Reading a nanobody interface on a TfoX/Sxy family protein, one mutation at a time

The target is a bacterial TfoX/Sxy family protein, possibly just one domain of it. The binder is a nanobody of 122 residues, and both chains are numbered sequentially along the sequences shown here.

Target sequence: MAYSEELASRIRAALAHREAVTEKRMFGGLTFLVGGRMSCGVLRDDLVLRVSGQDYEEALAHPHARPMDFTGEPMKGFLYIGLEGYQRQEDLQRWLAQALAYVDAAPPKRTSRRPARKSPGGIAPRPT
Starting design: QVQLQESGGGLVQAGDSLRLSCTTSGSTFSIRAIGWFRQAPGEEREFGASILSSGRTLYADSVKGRFTISRDNAKNTVYLQMNSLKAEDTAVYYCAATDDISHIFDDDWDYWGQGTQVTVSS

Predicted structure:
Amino acid sequence: MAYSEELASRIRAALAHREAVTEKRMFGGLTFLVGGRMSCGVLRDDLVLRVSGQDYEEALAHPHARPMDFTGEPMKGFLYIGLEGYQRQEDLQRWLAQALAYVDAAPPKRTSRRPARKSPGGIAPRPT
Amino acid sequence: QVQLQESGGGLVQAGDSLRLSCTTSGSTFSIRAIGWFRQAPGEEREFGASILSSGRTLYADSVKGRFTISRDNAKNTVYLQMNSLKAEDTAVYYCAATDDISHIFDDDWDYWGQGTQVTVSS
Repeated sequence: MAYSEELASRIRAALAHREAVTEKRMFGGLTFLVGGRMSCGVLRDDLVLRVSGQDYEEALAHPHARPMDFTGEPMKGFLYIGLEGYQRQEDLQRWLAQALAYVDAAPPKRTSRRPARKSPGGIAPRPT
Repeated sequence: QVQLQESGGGLVQAGDSLRLSCTTSGSTFSIRAIGWFRQAPGEEREFGASILSSGRTLYADSVKGRFTISRDNAKNTVYLQMNSLKAEDTAVYYCAATDDISHIFDDDWDYWGQGTQVTVSS
């Protein structure tokens, strides 16, 4: 197990009132998606957080926040929060509120092409 | 406009290896990641692996250690080497790409191929 089950349980409780929440094990951790968008997650003892671009600089100024370097470079809007930054419940809830504000305000994804549906029992012919 | 074409699917036995290819064409200069998703019958599409424009690779836990993603820029092709295949690897495998790295953790990306069937018999 590569993520804190205690933190995961606290996040589940905080998101229990939300619709369209899914969990996926990814990249050695646990990711919570809201409406198909990554919102927050857990990697070892770190809280993983996605916030709006306008909130990002202020969030990074927090003593226990650091940029996510998962892709080999900082990703704007993505951060890790160390244990000390979320151990108190009010701190965790403040972080999660920022993550939810991002997903609630985000514009619909541009999906002008896609194999949006493949019937489970059907064989769709491919264009040539 | 970006086009993705998968190839290399087929029927194999459990324990076998198979290599999938994804050839890219079109306006590819802005692509930040190319990856593979898969969808088994009756299930949601799931992330498998990706390679970023930086060369960094990312893997789902279910395939880590068995699958390797790689890129040949001279051929505009991304490969998925699948080793030690299991029956649960049976799925349609889709190549996908995004020009916005912030989408890397979402369930849907910007561009998709048509898919290639991989069937692993026990």

The starting design leans on the target mainly through its second and third binding loops, CDR2 and CDR3. In CDR2, the binder's Leu52 rests against the target's Thr71, Leu58 covers the target's Phe27 and Phe70, and Arg56 uses its side chain to hydrogen-bond the backbone of Phe70. In CDR3, the binder's Phe105 sits among the target's Phe27, Met38, Met68, Phe70 and Phe78. Next to it, the binder's Asp106 forms a salt bridge with the target's Arg50 and hydrogen-bonds the backbone of Met38, while Asp107 pairs backbone to backbone with the target's Gly36. The site is thus a greasy patch bordered by positive charge.

Structures and binding effects alike are computed here, not measured. Each design is compared with the baseline, the best design so far, which at first is the starting design.

Q: What happens when two neighbouring CDR2 residues are trimmed, with Leu58Val + Tyr59Gly?
A: This pair is predicted to leave binding about unchanged, so the baseline stays. Val58 still covers the target's Phe27 and Phe70, as Leu58 does, and residue 59 only grazes Phe27 in either form. Valine is smaller than leucine but just as water-shy, which probably explains why so little changes.

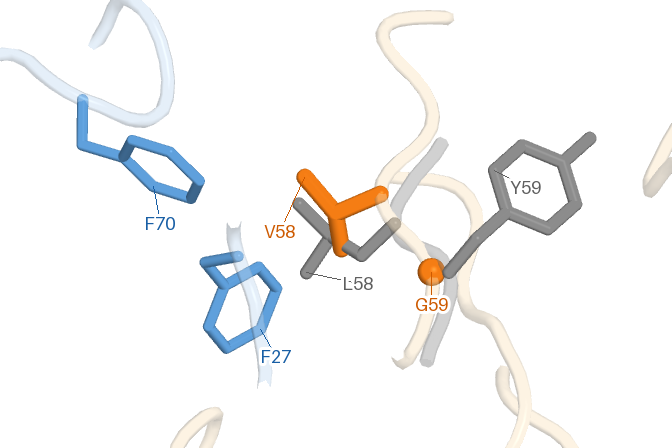
Close-up of Leu58Val + Tyr59Gly near the target's Phe27 and Phe70, with the old side chains gray, the new ones orange and the target's residues blue. Dashes in these pictures mark polar contacts in a single prediction; the description keeps to bonds found in a majority of the models.

Q: Does a longer polar side chain at the tip of CDR2 matter, as in Ser54Asn?
A: Ser54Asn is predicted to strengthen binding, and it is carried forward into the baseline. Ser54 only grazes the target's Thr71, whereas the side chain of Asn54 hydrogen-bonds that residue's backbone. Asparagine's extra reach is a likely reason. The pose also shifts, and the binder's Asp108 gains a salt bridge with the target's Arg114, so the new bond may not act alone.

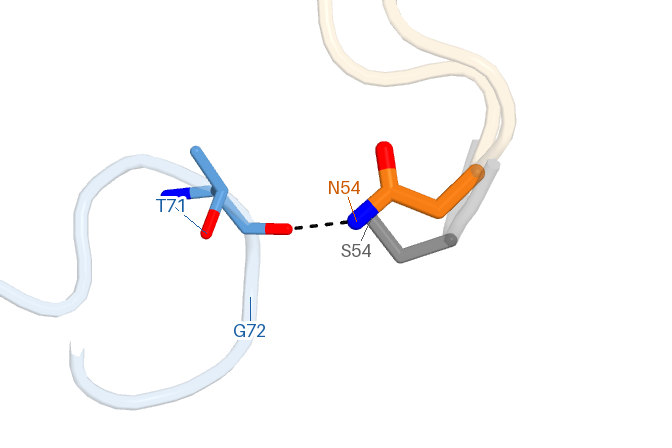
Close-up of Ser54Asn near the target's Thr71 and Gly72.

Q: Can one greasy CDR3 side chain stand in for another of the same size, in Ile101Leu?
A: Ile101Leu is predicted to make no real difference to binding, and the baseline is kept. Ile101 rests against the target's Thr71; Leu101 touches Thr71, Glu73 and Met75 only lightly. Elsewhere, the binder's Asp107 gains a salt bridge with the target's Lys109, while the backbone of Ser102 loses its hydrogen bond to Arg50. These gains and losses may roughly cancel.

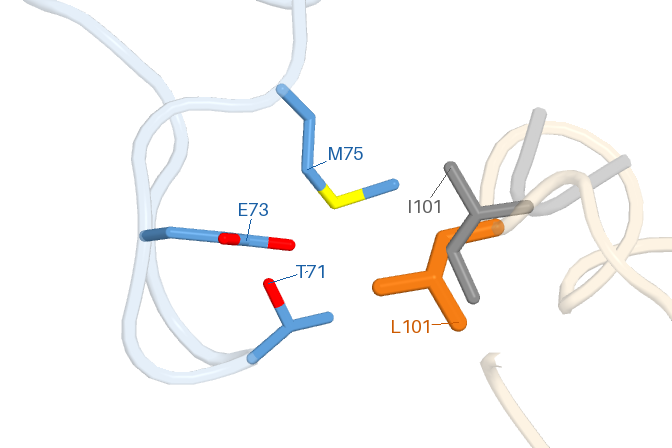
Close-up of Ile101Leu near the target's Thr71, Glu73 and Met75.

Q: What if the large aromatic in the middle of CDR3 becomes aliphatic, while a tyrosine further along becomes tryptophan: Phe105Ile + Tyr111Trp?
A: The pair is predicted to weaken binding, so neither mutation is kept. Phe105 spans the target's Phe27, Met38, Met68, Phe70, Met75 and Phe78, but Ile105 keeps only Met38, Met75 and Phe78. Tyr111 hydrogen-bonds the target's Arg113 and lies against Arg113 and Pro115, contacts that Trp111 does not hold. Isoleucine's smaller, non-aromatic side chain may fill the greasy patch less well, though the two mutations cannot be separated.

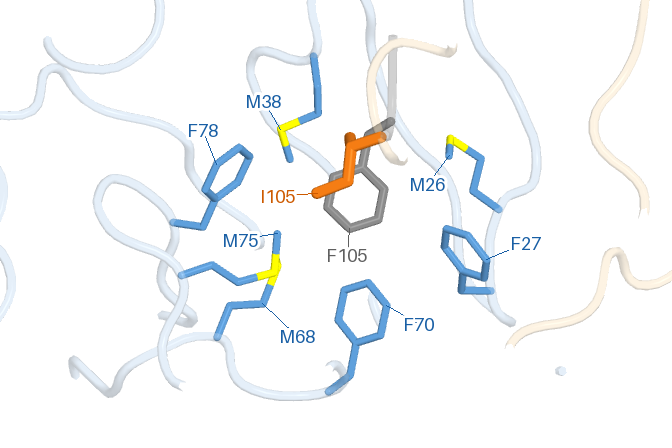
Close-up of Phe105Ile near the target's Met26, Phe27, Met38, Met68, Phe70, Met75 and Phe78.

Q: How does the centre of CDR3 respond to more polar and less charged residues, in Phe105His + Asp106Asn?
A: This design is predicted to weaken binding severely, and the baseline stands. In the baseline, Phe105 fills the greasy patch and Asp106 forms salt bridges with the target's Arg50 and Lys109. The model finds no placement it trusts for the new pair, so their contacts cannot be read. A plausible reason is that histidine is more polar than phenylalanine and asparagine lacks aspartate's charge, but the share of each is unknown.

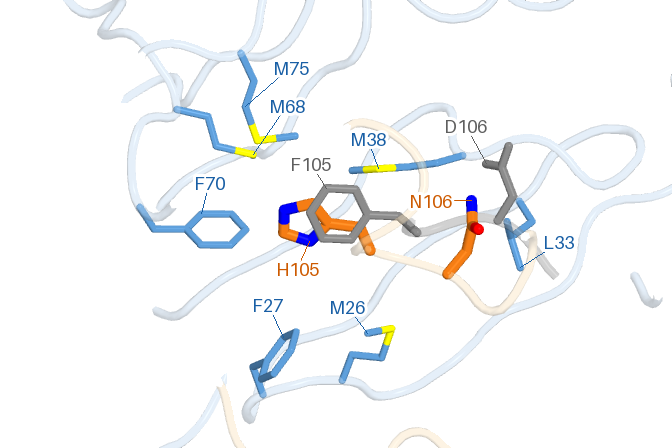
Close-up of Phe105His + Asp106Asn near the target's Met26, Phe27, Leu33, Met38, Met68, Phe70 and Met75.

Q: Is the arginine in CDR2 needed, or will a greasy residue do, as in Arg56Ile?
A: Arg56Ile is predicted to bind about as well as the baseline, which therefore does not change. Arg56 hydrogen-bonds the backbone of the target's Phe70 and lies against Phe70 and Thr71. Ile56 gives up the hydrogen bond and Thr71 but stays against Phe70. Greasy contact with that aromatic ring may make up for the lost polar one.

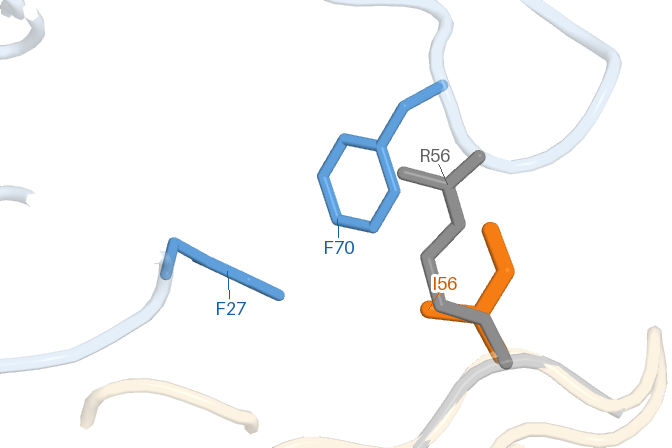
Close-up of Arg56Ile near the target's Phe27 and Phe70, with the old binder laid onto the new pose.

Q: What does the CDR3 serine contribute, if Ser102Gly removes its side chain?
A: Little, by this estimate: Ser102Gly is predicted to leave binding much the same, and the baseline is retained. The side chain of Ser102 hydrogen-bonds the target's Arg50 and rests against Phe78, and both contacts vanish with glycine. The backbone of residue 102 still hydrogen-bonds Arg50, which may be enough to preserve this part of the interface.

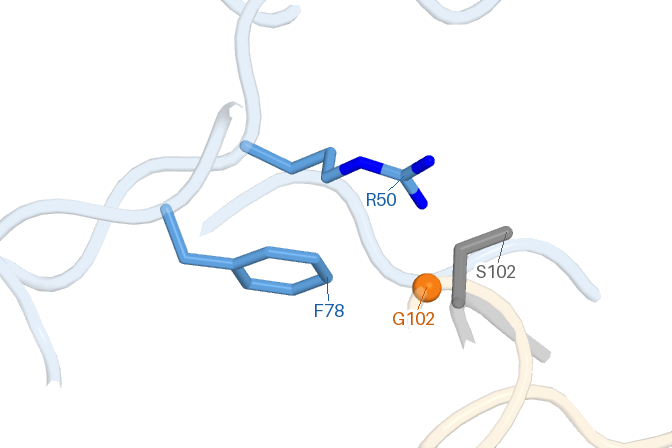
Close-up of Ser102Gly near the target's Arg50 and Phe78.

Q: What does Asp106 do by itself, when Asp106Ala cuts it back?
A: Asp106Ala alone is predicted to impair binding badly, so the aspartate stays. Asp106 has salt bridges with the target's Arg50 and Lys109 and a side-chain hydrogen bond to the backbone of Met38. Ala106 merely skims Met26, Leu33 and Gly36. Alanine has neither charge nor hydrogen-bonding ability in its side chain, which is the likely cause beside two basic residues.

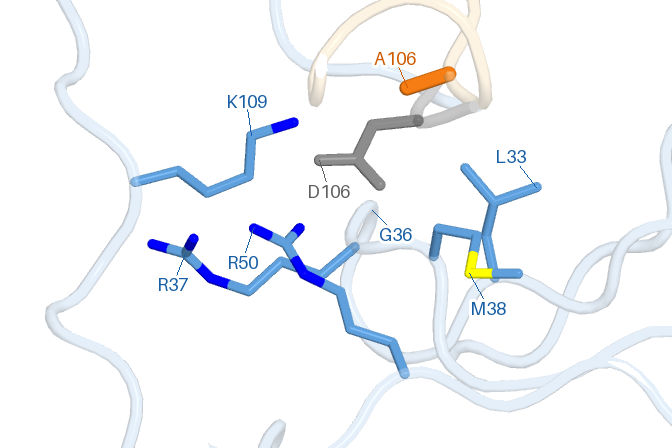
Close-up of Asp106Ala near the target's Leu33, Gly36, Arg37, Met38, Arg50 and Lys109.

Q: Do two added aromatics help, one in CDR2 and one in CDR3, with Leu52Phe + Asp99Phe?
A: Together they are predicted to weaken binding, and the baseline is unchanged. Phe52 lies against the target's Thr71 just as Leu52 does. Asp99, however, has a salt bridge with the target's Arg113, while Phe99 holds no lasting contact. Losing a negative charge near an arginine is a reasonable suspect, but the pair leaves the question open.

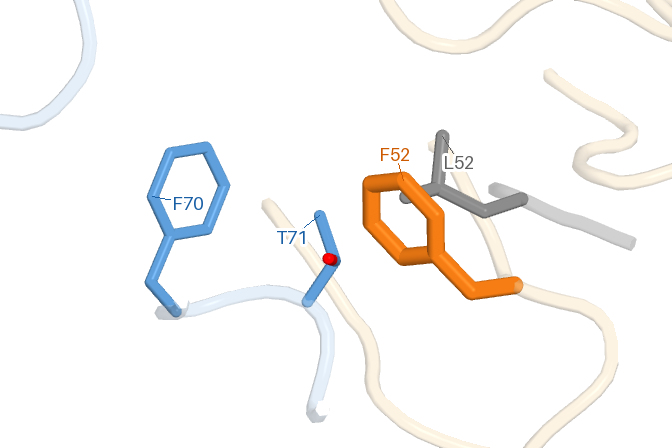
Close-up of Leu52Phe near the target's Phe70 and Thr71.

Q: Can two adjacent CDR3 aspartates give way to large greasy residues, in Asp106Trp + Asp107Met?
A: This pair is predicted to weaken binding drastically, so both aspartates remain. Asp106 pairs with the target's Arg50 and Lys109; Asp107 has a salt bridge with Lys24 and a backbone-to-backbone hydrogen bond with Gly36. The model gives no reliable position for Trp106 or Met107. Since Asp106Ala alone does similar harm, losing the charge at 106 may account for much of this, while the effect of Met107 is unclear.

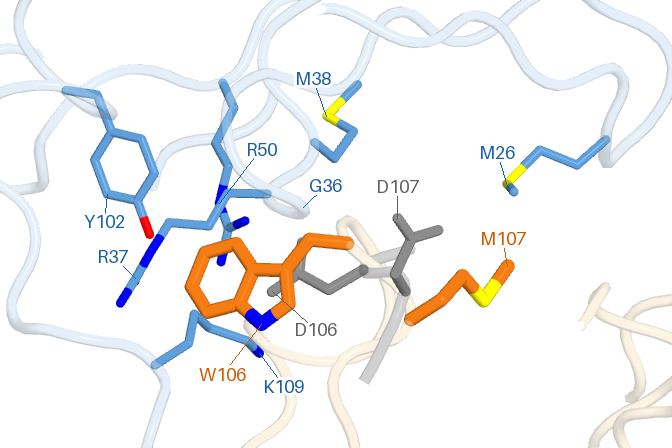
Close-up of Asp106Trp + Asp107Met near the target's Met26, Gly36, Arg37, Met38, Arg50, Tyr102 and Lys109, with the variant laid onto the earlier design's pose.

Q: What if a charge enters CDR2 as one leaves CDR3, with Leu58Asp + Asp107Asn?
A: The pair is predicted to improve binding, and both mutations join the baseline. Leu58 covers the target's Phe27 and Phe70; Asp58 sits against Met26 and Phe27 and its side chain hydrogen-bonds the backbone of Phe27. Asn107 loses Asp107's firm contacts and only brushes Lys24 and Lys109. Asp58 may help because it can form a hydrogen bond that leucine's side chain cannot, but no design here tests it alone.

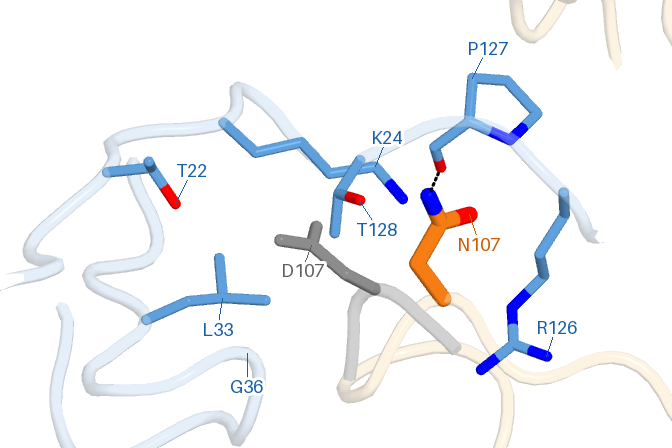
Close-up of Asp107Asn near the target's Thr22, Lys24, Leu33, Gly36, Arg126, Pro127 and Thr128.

Q: With that new baseline, what do two greasy replacements do, in Arg56Ile + Asn107Val?
A: They are predicted to strengthen binding, and both are carried forward. Ile56 lies against the target's Phe27 and Phe70, as Arg56 does in this baseline. Val107 rests on Gly36 and regains the backbone-to-backbone hydrogen bond that Asn107 lacks. Arg56Ile made no clear difference in the earlier baseline, so Val107 may matter more, though that comparison does not settle it.

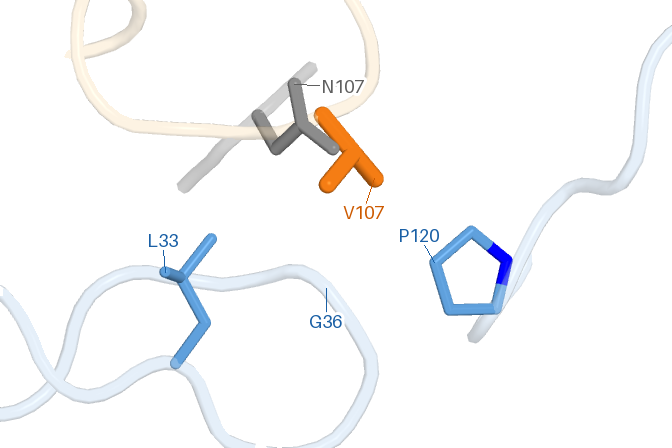
Close-up of Asn107Val near the target's Leu33, Gly36 and Pro120, with the old binder laid onto the new pose.

Q: Can a negative charge move along CDR3, through His103Asp + Asp108Gln?
A: The swap is predicted to weaken binding, and the baseline holds. Asp103 gains a salt bridge with the target's Lys109, which His103 only brushes. Gln108 keeps its contacts with Lys109, including the hydrogen bond from its backbone, but loses Asp108's salt bridge with Arg117. Glutamine is uncharged, so the missing attraction to Arg117 may outweigh the gain at 103.

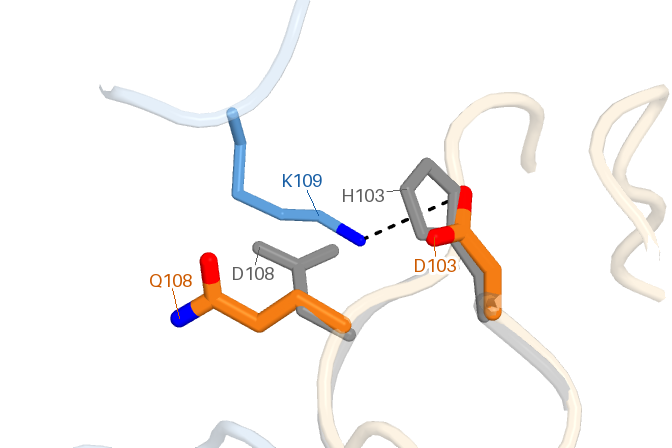
Close-up of His103Asp + Asp108Gln near the target's Lys109, with the old binder laid onto the new pose.

Q: Does Asp110 matter, given that it holds no lasting contact with the target? Asp110Asn removes only its charge.
A: Asp110Asn is predicted to impair binding, so Asp110 stays. Neither version makes a steady contact, and the local picture does not explain the result. The pose shifts and the binder's Val107 loses its backbone hydrogen bond with the target's Gly36. The lost negative charge may also count at longer range near so basic a target, but that is only a possibility.

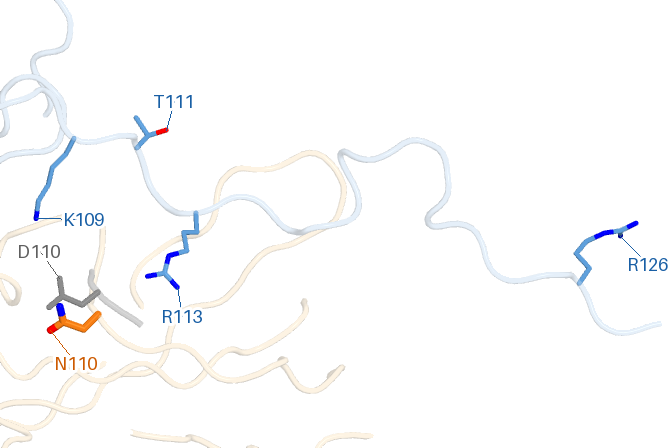
Close-up of Asp110Asn near the target's Lys109, Thr111, Arg113 and Arg126.

Q: What follows from a more flexible CDR2 side chain and a new charge late in CDR3, with Leu52Met + Tyr111Asp?
A: This design is predicted to weaken binding heavily, and neither mutation is adopted. Met52 touches the same target residues as Leu52, namely Phe27, Phe70 and Thr71, and residue 111 has no lasting contact in either form. The binder's Asn54 does lose its hydrogen bond to the backbone of Phe70 and its packing against Thr71. That seems too little to explain so large a drop.

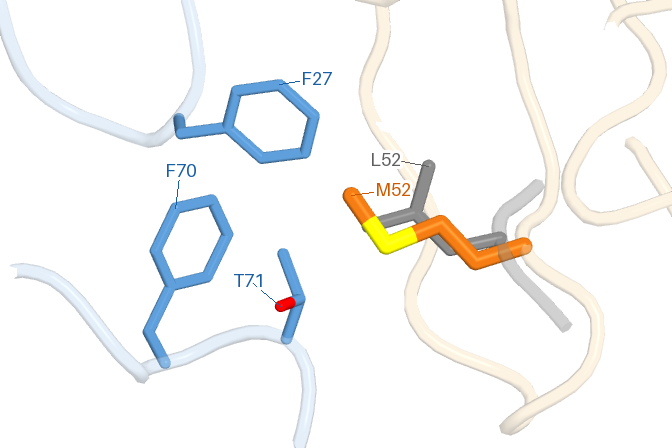
Close-up of Leu52Met near the target's Phe27, Phe70 and Thr71.

Q: Do larger versions of similar side chains fit, in Ile56Phe + Asp108Glu?
A: They are predicted to weaken binding, so the baseline does not move. Phe56 meets the target's Phe27 and Phe70, as Ile56 does. Glu108 keeps its contacts with Lys109 but loses both the packing and the salt bridge with Arg117. Glutamate has the same charge as aspartate but is longer, so size may be the problem here, although Phe56 could also contribute.

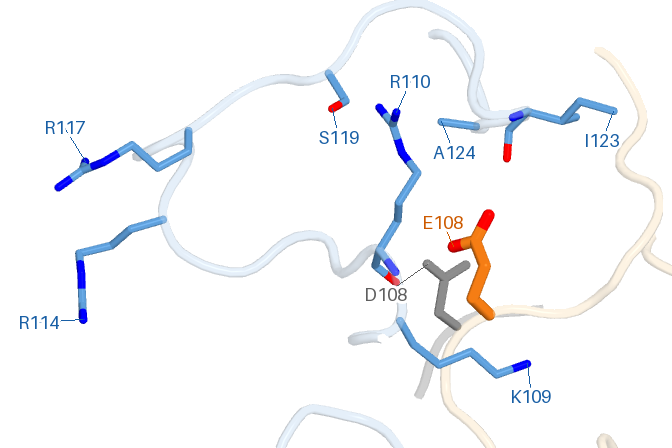
Close-up of Asp108Glu near the target's Lys109, Arg110, Arg114, Arg117, Ser119, Ile123 and Ala124.

Q: What if CDR2 gains a charge at 54 and returns to leucine at 58, with Asn54Asp + Asp58Leu?
A: The pair is predicted to impair binding severely, and the baseline keeps Asn54 and Asp58. Asn54 hydrogen-bonds the backbones of the target's Phe70 and Thr71, while Asp54 just grazes Thr71. Leu58 lies against Phe27 and Phe70 but drops Asp58's hydrogen bond to the backbone of Phe27. The loss of polar contacts at both positions is a likely cause, with the shares unresolved.

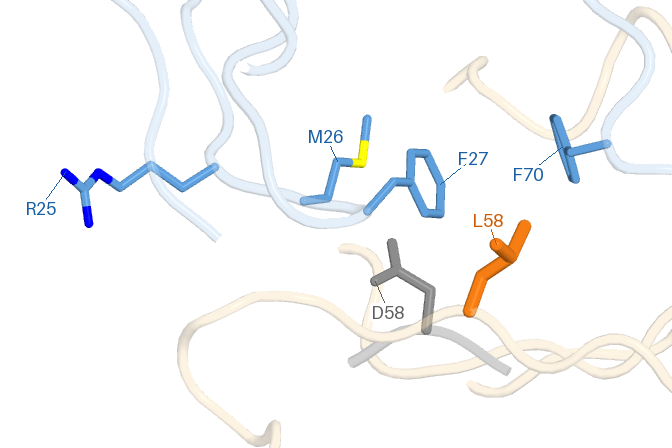
Close-up of Asp58Leu near the target's Arg25, Met26, Phe27 and Phe70.

Q: Can lysine replace arginine in CDR1 while a polar residue enters CDR2, in Arg32Lys + Ile56Asn?
A: The combination is predicted to weaken binding, and neither mutation is kept. Lys32 retains Arg32's salt bridge with the target's Glu73. Asn56 trades Ile56's packing against Phe27 and Phe70 for a side-chain hydrogen bond to the backbone of Phe70. A polar side chain probably suits those aromatic rings less well, though the lysine's part is not isolated.

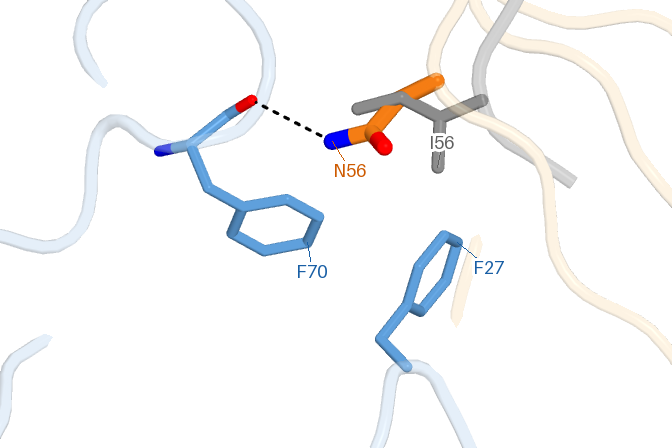
Close-up of Ile56Asn near the target's Phe27 and Phe70.

The best design overall is therefore the baseline carrying Ser54Asn + Arg56Ile + Leu58Asp + Asp107Val relative to the start. It is predicted to strengthen binding by a large margin over the starting design, and its modelled interface is confident.

Final design: QVQLQESGGGLVQAGDSLRLSCTTSGSTFSIRAIGWFRQAPGEEREFGASILSNGITDYADSVKGRFTISRDNAKNTVYLQMNSLKAEDTAVYYCAATDDISHIFDVDWDYWGQGTQVTVSS

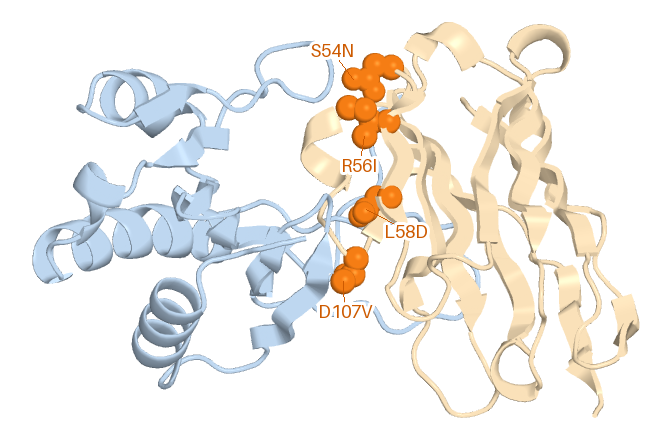
The whole final complex, with the target pale blue, the binder pale orange and the side chains that differ from the start shown as orange spheres.

What does this target want from a binder? The predictions favor a greasy centre with well-placed negative charges around it. The clearest requirement is aspartate at binder position 106, facing the target's Arg50 and the backbone of Met38: alanine alone is costly there, and the pairs containing asparagine or tryptophan also do badly. Beside it, position 105 appears to want phenylalanine to fill the patch around Phe27, Met38, Met68, Phe70 and Phe78, since isoleucine and histidine both appear in weaker pairs.

In CDR2, asparagine at 54 is favored over serine for its reach to the target's backbone. Aspartate at 58 looks useful for a similar reason, though it was only tested in pairs. Position 56 accepts arginine or isoleucine, while phenylalanine and asparagine appear there only in weaker pairs. Leucine at 52 is the safe choice on the same evidence.

At 107, valine suits the contact with Gly36 in the best design, but its benefit is not separated from that of Ile56. Aspartate at 108 seems well matched to Arg117, a contact that both glutamine and glutamate lose. Aspartate at 110 is worth keeping even though its contacts do not show why. Positions 101 and 102 are more forgiving, as leucine and glycine there change little.

The main things to avoid are removing negative charge from the end of CDR3 that faces the target's lysines and arginines, and putting small or polar side chains where Phe105 sits. A mutation that keeps its own contacts can still belong to a weaker design, so the whole interface deserves a look each time.